# Fitting an antibody to a charged toxin helix

How can a binder cover a helical surface where acids and arginines lie among nonpolar side chains? Charges taken out of water need polar partners, while nonpolar patches need a close fit. Here the surface belongs to a RelE/ParE family toxin from an alphaproteobacterial type II toxin-antitoxin system, and the binder is an antibody Fv.

Target: MQVIFTPRALQHIENLHAYLTDQASELTADRYVGRIVAYCQRLDVFPLRGTRRDDIIPGLRIIGFEHRVNIAFIATAETVLIEGVFYGGQDYEASFREPE

Starting design: VH: EVQLQQSGPELVKPGASVKVSCKASGYTSDYQSFYWVKQNHGESLEWIAYIFEYTGRSFYNQKFQGKATVTLDKSSSTAFMHLNSLTSEDSAVYYCARDYAYHIFWGQGTLVTVSA VL: QAVVTQESALTTSPGETVTLTCRSSTGAITEDNDVNWVQEKPDHLFSGLIGVNNSRAPGVPARFSGSLTGDKAVLTITGAQTEDEAIYFCALVLGNSLVFGGGTKLTVL

All structures and changes in binding are computed, not measured. H: and L: mark the binder's heavy and light chains, each numbered sequentially; unprefixed residues are the target's. Each step builds on, and is compared with, the best design so far.

## The loops around Ser25, Arg31 and Glu66

Does L:Gly95 to Thr improve recognition of the target? No, predicted recognition is far worse.

This CDR-L3 glycine makes a backbone hydrogen bond to Ser25. The mutant cannot be placed reliably, so its contacts are unknown; perhaps the loop needs glycine's flexibility. Glycine stays.

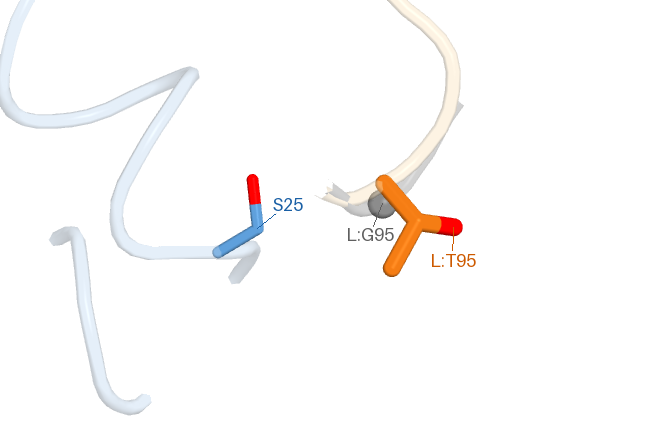
L:Gly95 to Thr beside Ser25, with the old residue gray, the new one orange and the target blue. Only one of the repeated predictions is pictured each time, with dashes for its possible hydrogen bonds; the text goes by what most predictions agree on, which may be fewer bonds.

Would H:Tyr102 to His with L:Asp34 to Glu help or hurt the interaction? Hurt, by prediction, and the pair is dropped.

In CDR-H3, histidine keeps tyrosine's hydrogen bond to Glu66 but loses its packing against Arg35 and Phe65. In CDR-L1, either acid forms salt bridges with Arg31 and Arg35. Nearby, H:Phe52 leaves Leu27 and Arg31. Lost packing may matter, but neither mutation can be blamed alone.

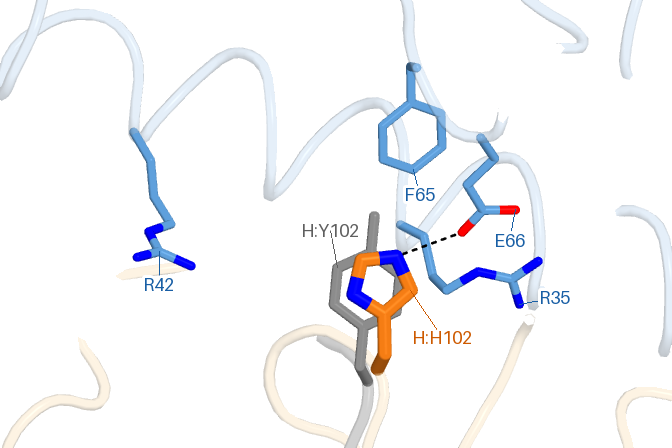
H:Tyr102 to His, with Arg35, Phe65 and Glu66.

How is binding affected by H:Ser33 to Ile with L:Asn96 to Val? Negatively, as modelled, so the starting design stands.

In CDR-H1, isoleucine rests against Asp30 and Arg31, where serine has no lasting contact. In CDR-L3, however, valine cannot replace asparagine's hydrogen bonds to the backbone of Glu26 and Leu27, a loss that plausibly outweighs the added packing.

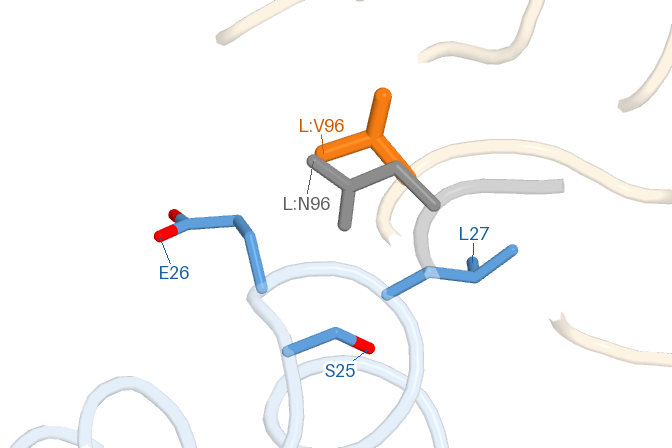
L:Asn96 to Val, with Ser25, Glu26 and Leu27.

How would H:Ser33 to Ile with H:Tyr102 to His change the interaction? It is predicted to strengthen it, and both mutations are kept.

Isoleucine again meets Asp30 and Arg31, now with L:Asn96 intact. Histidine gives up Phe65 but holds Arg35 and Glu66, while H:Tyr35 replaces H:Tyr50 in hydrogen bonding to Arg31. Filling space beside the helix may explain the gain, though the credit belongs to the pair.

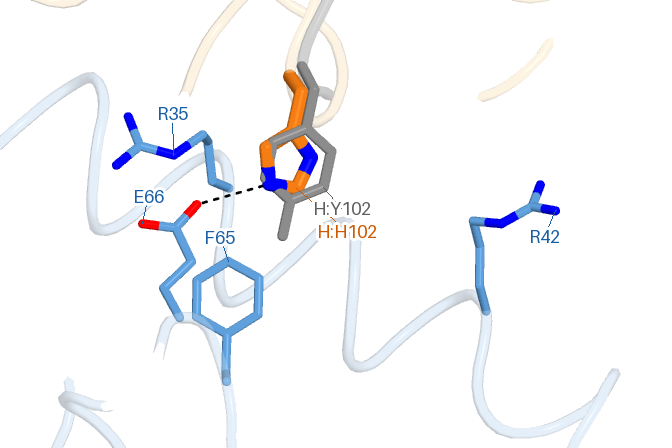
H:Tyr102 to His, with Arg35, Arg42, Phe65 and Glu66.

## CDR-H2 and the target's acids

Is H:Arg57 to Trp with L:Gly95 to Tyr neutral for binding? No, it is predicted to be very detrimental, and neither is kept.

Tryptophan only grazes Glu26, forfeiting the CDR-H2 arginine's salt bridge. Tyrosine retains the backbone bond to Ser25 and adds packing there. The cost may lie in losing a polar partner for Glu26, in straining the glycine's loop, or both.

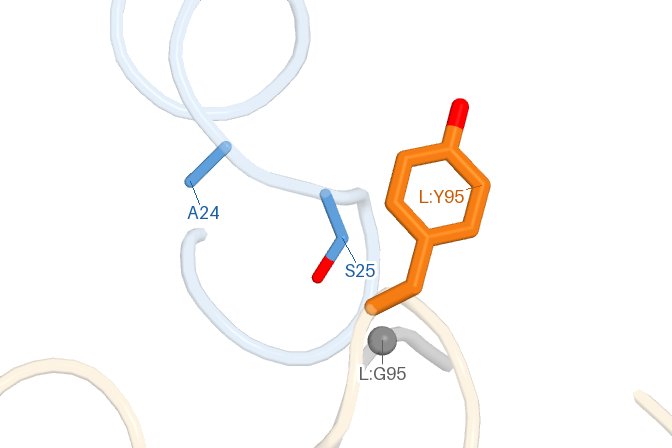
L:Gly95 to Tyr, with Ala24 and Ser25.

Does H:Arg57 to His with H:Tyr100 to Phe improve recognition? No; computed recognition is about the same, so the best design so far stands.

Histidine substitutes a hydrogen bond for the Glu26 salt bridge, and either CDR-H3 ring lies against Ala38. Both roles appear to survive.

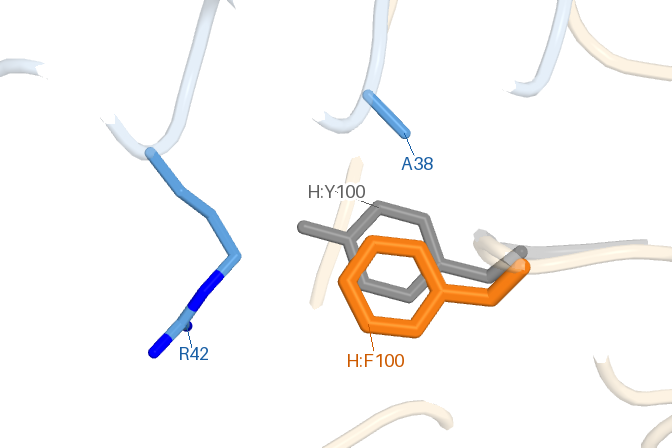
H:Tyr100 to Phe, with Ala38 and Arg42.

Would H:Tyr50 to Glu with L:Val52 to Glu help or hurt? Hurt badly, in the prediction, and both are discarded.

The CDR-H2 glutamate pairs with Arg31 but abandons tyrosine's hold on Leu27 and Asp30. The CDR-L2 glutamate trades valine's Arg35 packing for a salt bridge to Arg68, close to the like charge of Glu66. The binder shifts and H:Ile33 loses its packing. New salt bridges apparently cannot repay this disruption.

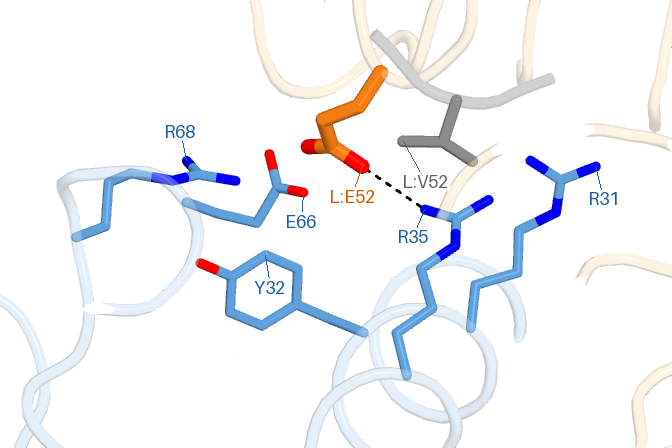
L:Val52 to Glu, with Arg35, Glu66 and Arg68.

How is binding affected by H:Tyr54 to Ala with H:Ile104 to Lys? Very negatively, as computed, so neither stays.

Alanine removes a CDR-H2 hydrogen bond to Glu14. In CDR-H3, lysine brings positive charge near Arg31, which isoleucine merely brushes. Both the lost bond and repulsion could contribute.

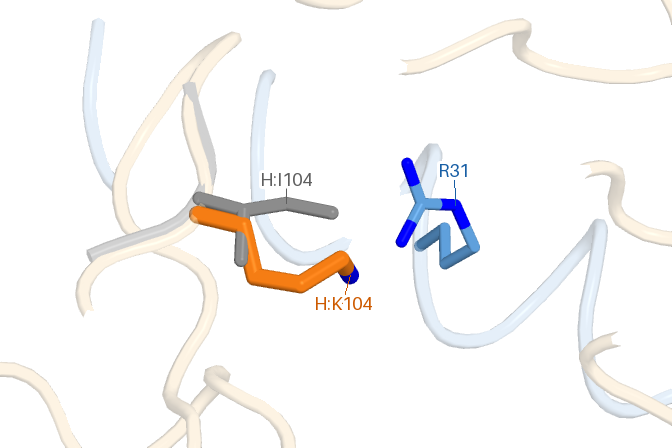
H:Ile104 to Lys beside Arg31.

## CDR-H1, CDR-L1 and the arginine-bearing helix

How would H:Ile33 to Glu with L:Asp34 to Tyr change the interaction? It is expected to weaken it greatly, and the pair is rejected.

No dependable bound structure emerges. Tyrosine removes the charge that pairs with Arg31 and Arg35, and glutamate puts an acid where isoleucine touches Asp30, but these remain chemical guesses at the cause.

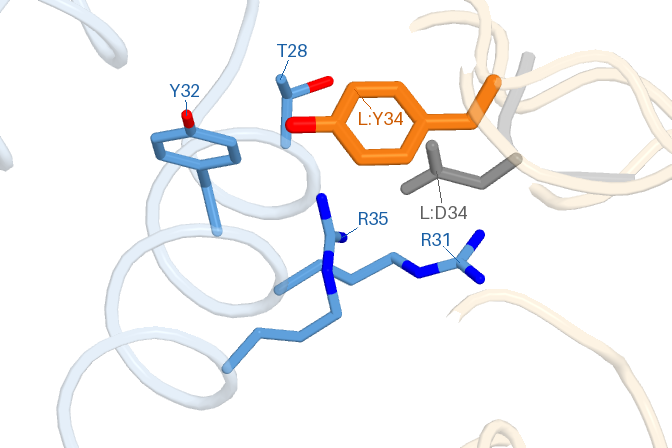
L:Asp34 to Tyr, with Thr28, Arg31, Tyr32 and Arg35.

Is H:Tyr31 to Pro with L:Asn36 to Gly a neutral change? No, modelled binding is far worse, and both are dropped.

The CDR-H1 tyrosine covers Ile13, Val33 and Val37; proline reaches Val37 and Ala38. Glycine removes a faint CDR-L1 contact with Arg31, and L:Asp34 loses its bridge to Arg35. Proline restricts a backbone and glycine loosens it, so either might distort its loop.

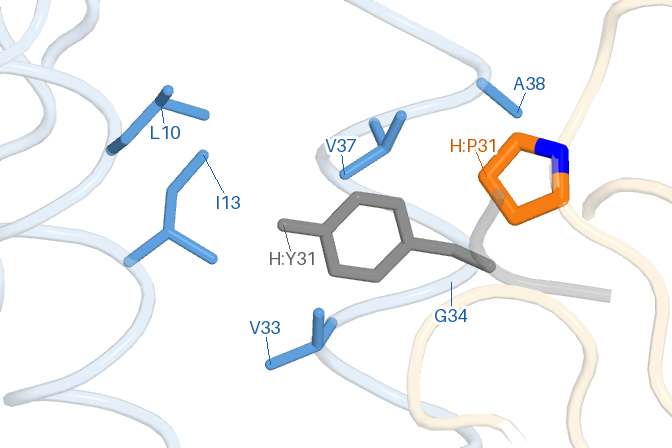
H:Tyr31 to Pro, with Ile13, Val33, Val37 and Ala38.

Does L:Asp34 to Glu alone improve recognition? Yes, predicted recognition improves, and glutamate is carried forward.

The bridges to Arg31 and Arg35 persist, and H:Phe52 gains contact with Val33. The longer acid may reach the arginines more comfortably. Its earlier setback alongside H:His102, without H:Ile33, suggests that the surroundings matter.

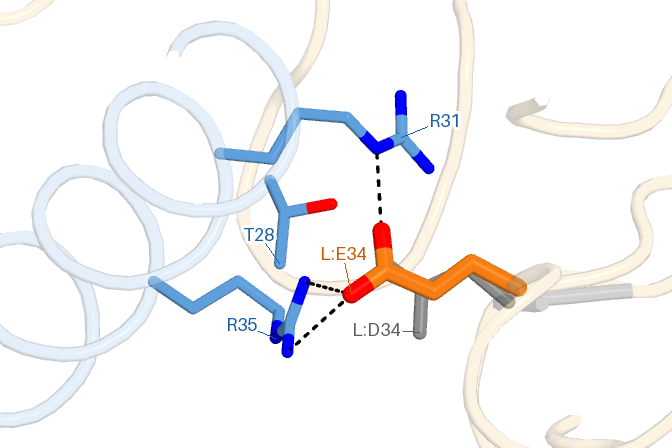
L:Asp34 to Glu, with Thr28, Arg31 and Arg35.

Would H:Tyr35 to His with H:Tyr54 to His help or hurt? Help, by prediction, and both join the best design so far.

H:His54 preserves the hydrogen bond to Glu14, while H:His35 in CDR-H1 gives up the one to Arg31 and only skims Leu27. H:Tyr100 gains packing on Gly34 and a bond to Ala38's backbone, although H:Tyr31 leaves Ile13 and H:Phe52 leaves Val33. Smaller rings may let the loops settle, but these mixed changes do not clearly explain the gain.

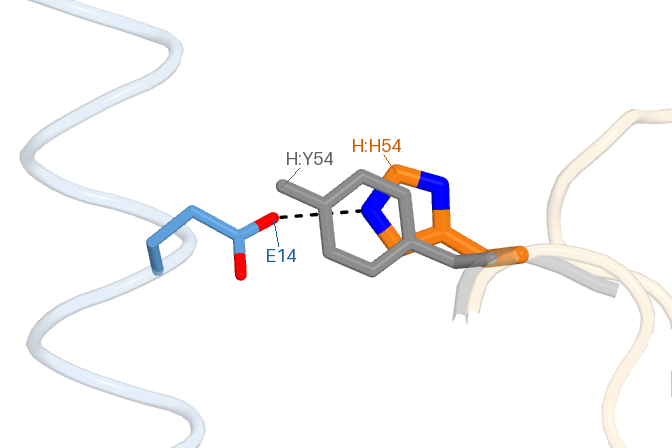
H:Tyr54 to His beside Glu14.

## Along the helix and its flanks

How is binding affected by L:Val52 to Phe? Hardly at all, as modelled, so valine stays.

The ring keeps the Arg35 contact and adds Glu66, but neighboring L:Asn53 loses its hydrogen bond to Glu66. The effects may cancel.

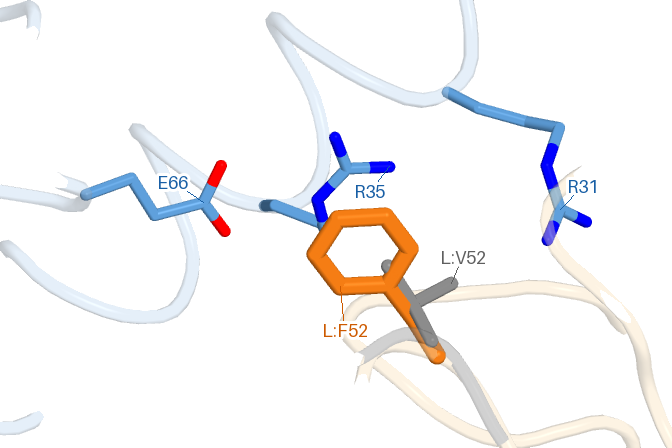
L:Val52 to Phe, with Arg31, Arg35 and Glu66.

How would H:Phe59 to Leu with H:Tyr100 to Glu change the interaction? It is predicted to weaken it, and neither is adopted.

Leucine preserves the CDR-H2 packing against Glu26. Glutamate loses tyrosine's contacts with Gly34 and Ala38, and H:His54 releases Glu14. Losing the CDR-H3 ring is a plausible cause, though this step does not isolate it.

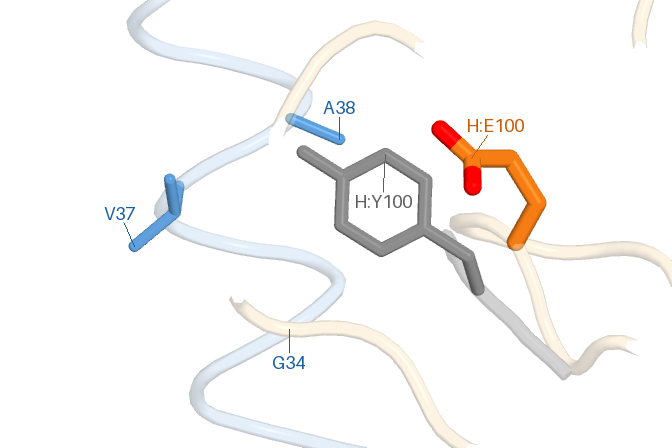
H:Tyr100 to Glu, with Gly34, Val37 and Ala38.

Is H:Arg57 to Leu with H:Asp99 to Ala neutral for binding? No, the computed effect is severely detrimental, and both are rejected.

The mutations remove the salt-bridge partners of Glu26 and Arg31, in CDR-H2 and CDR-H3 respectively. That probably matters, but the mutant's placement is too uncertain to show new contacts.

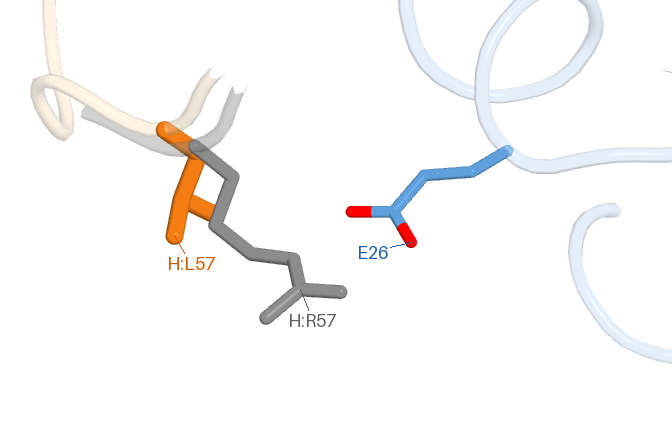
H:Arg57 to Leu beside Glu26, with the variant overlaid on the earlier design's pose.

Does H:Tyr31 to Phe improve recognition? No; predicted recognition is essentially unaffected, and tyrosine remains.

Both rings cover Val33 and Val37, suggesting that the hydroxyl adds little.

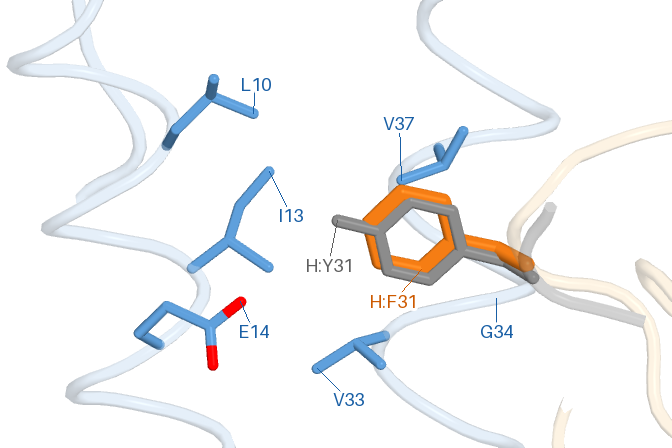
H:Tyr31 to Phe, with Ile13, Val33 and Val37.

## The whole interface

The best design overall carries H:Ile33, H:His35, H:His54, H:His102 and L:Glu34. It is predicted to bind far better than the start, with a confidently modelled interface.

Final design: VH: EVQLQQSGPELVKPGASVKVSCKASGYTSDYQIFHWVKQNHGESLEWIAYIFEHTGRSFYNQKFQGKATVTLDKSSSTAFMHLNSLTSEDSAVYYCARDYAHHIFWGQGTLVTVSA VL: QAVVTQESALTTSPGETVTLTCRSSTGAITEDNEVNWVQEKPDHLFSGLIGVNNSRAPGVPARFSGSLTGDKAVLTITGAQTEDEAIYFCALVLGNSLVFGGGTKLTVL

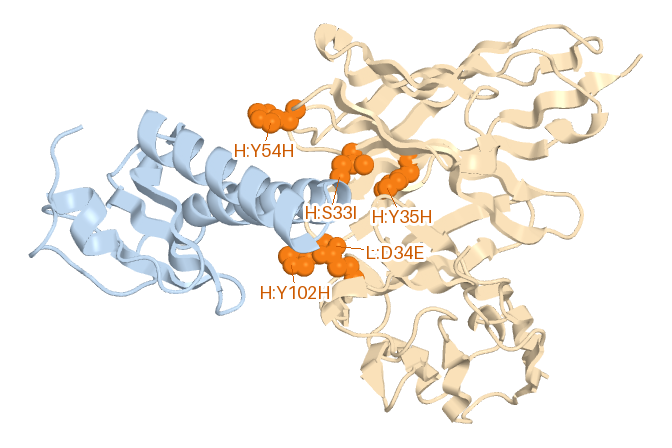
The final complex, with the target pale blue, the binder pale orange and the mutated side chains as orange spheres.

The predictions favor acids facing the central arginines: H:Asp99 for Arg31, and glutamate at L:34 for Arg31 and Arg35. Around them, they favor isoleucine at H:33, aromatic rings at H:31 and H:100 against the helix's nonpolar face, and H:Tyr50 against Leu27 and Asp30. The outlying acids suit polar partners: H:His54 for Glu14, arginine or histidine at H:57 for Glu26, and H:His102 and L:Asn53 for Glu66. L:Gly95 and L:Asn96 hold the stretch from Ser25 to Leu27.

Many of these preferences rest on paired mutations. With that caution, the predictions argue against enlarging L:Gly95, stripping out polar partners, replacing the packing rings with acids or proline, and placing like charges beside Arg31 or Glu66.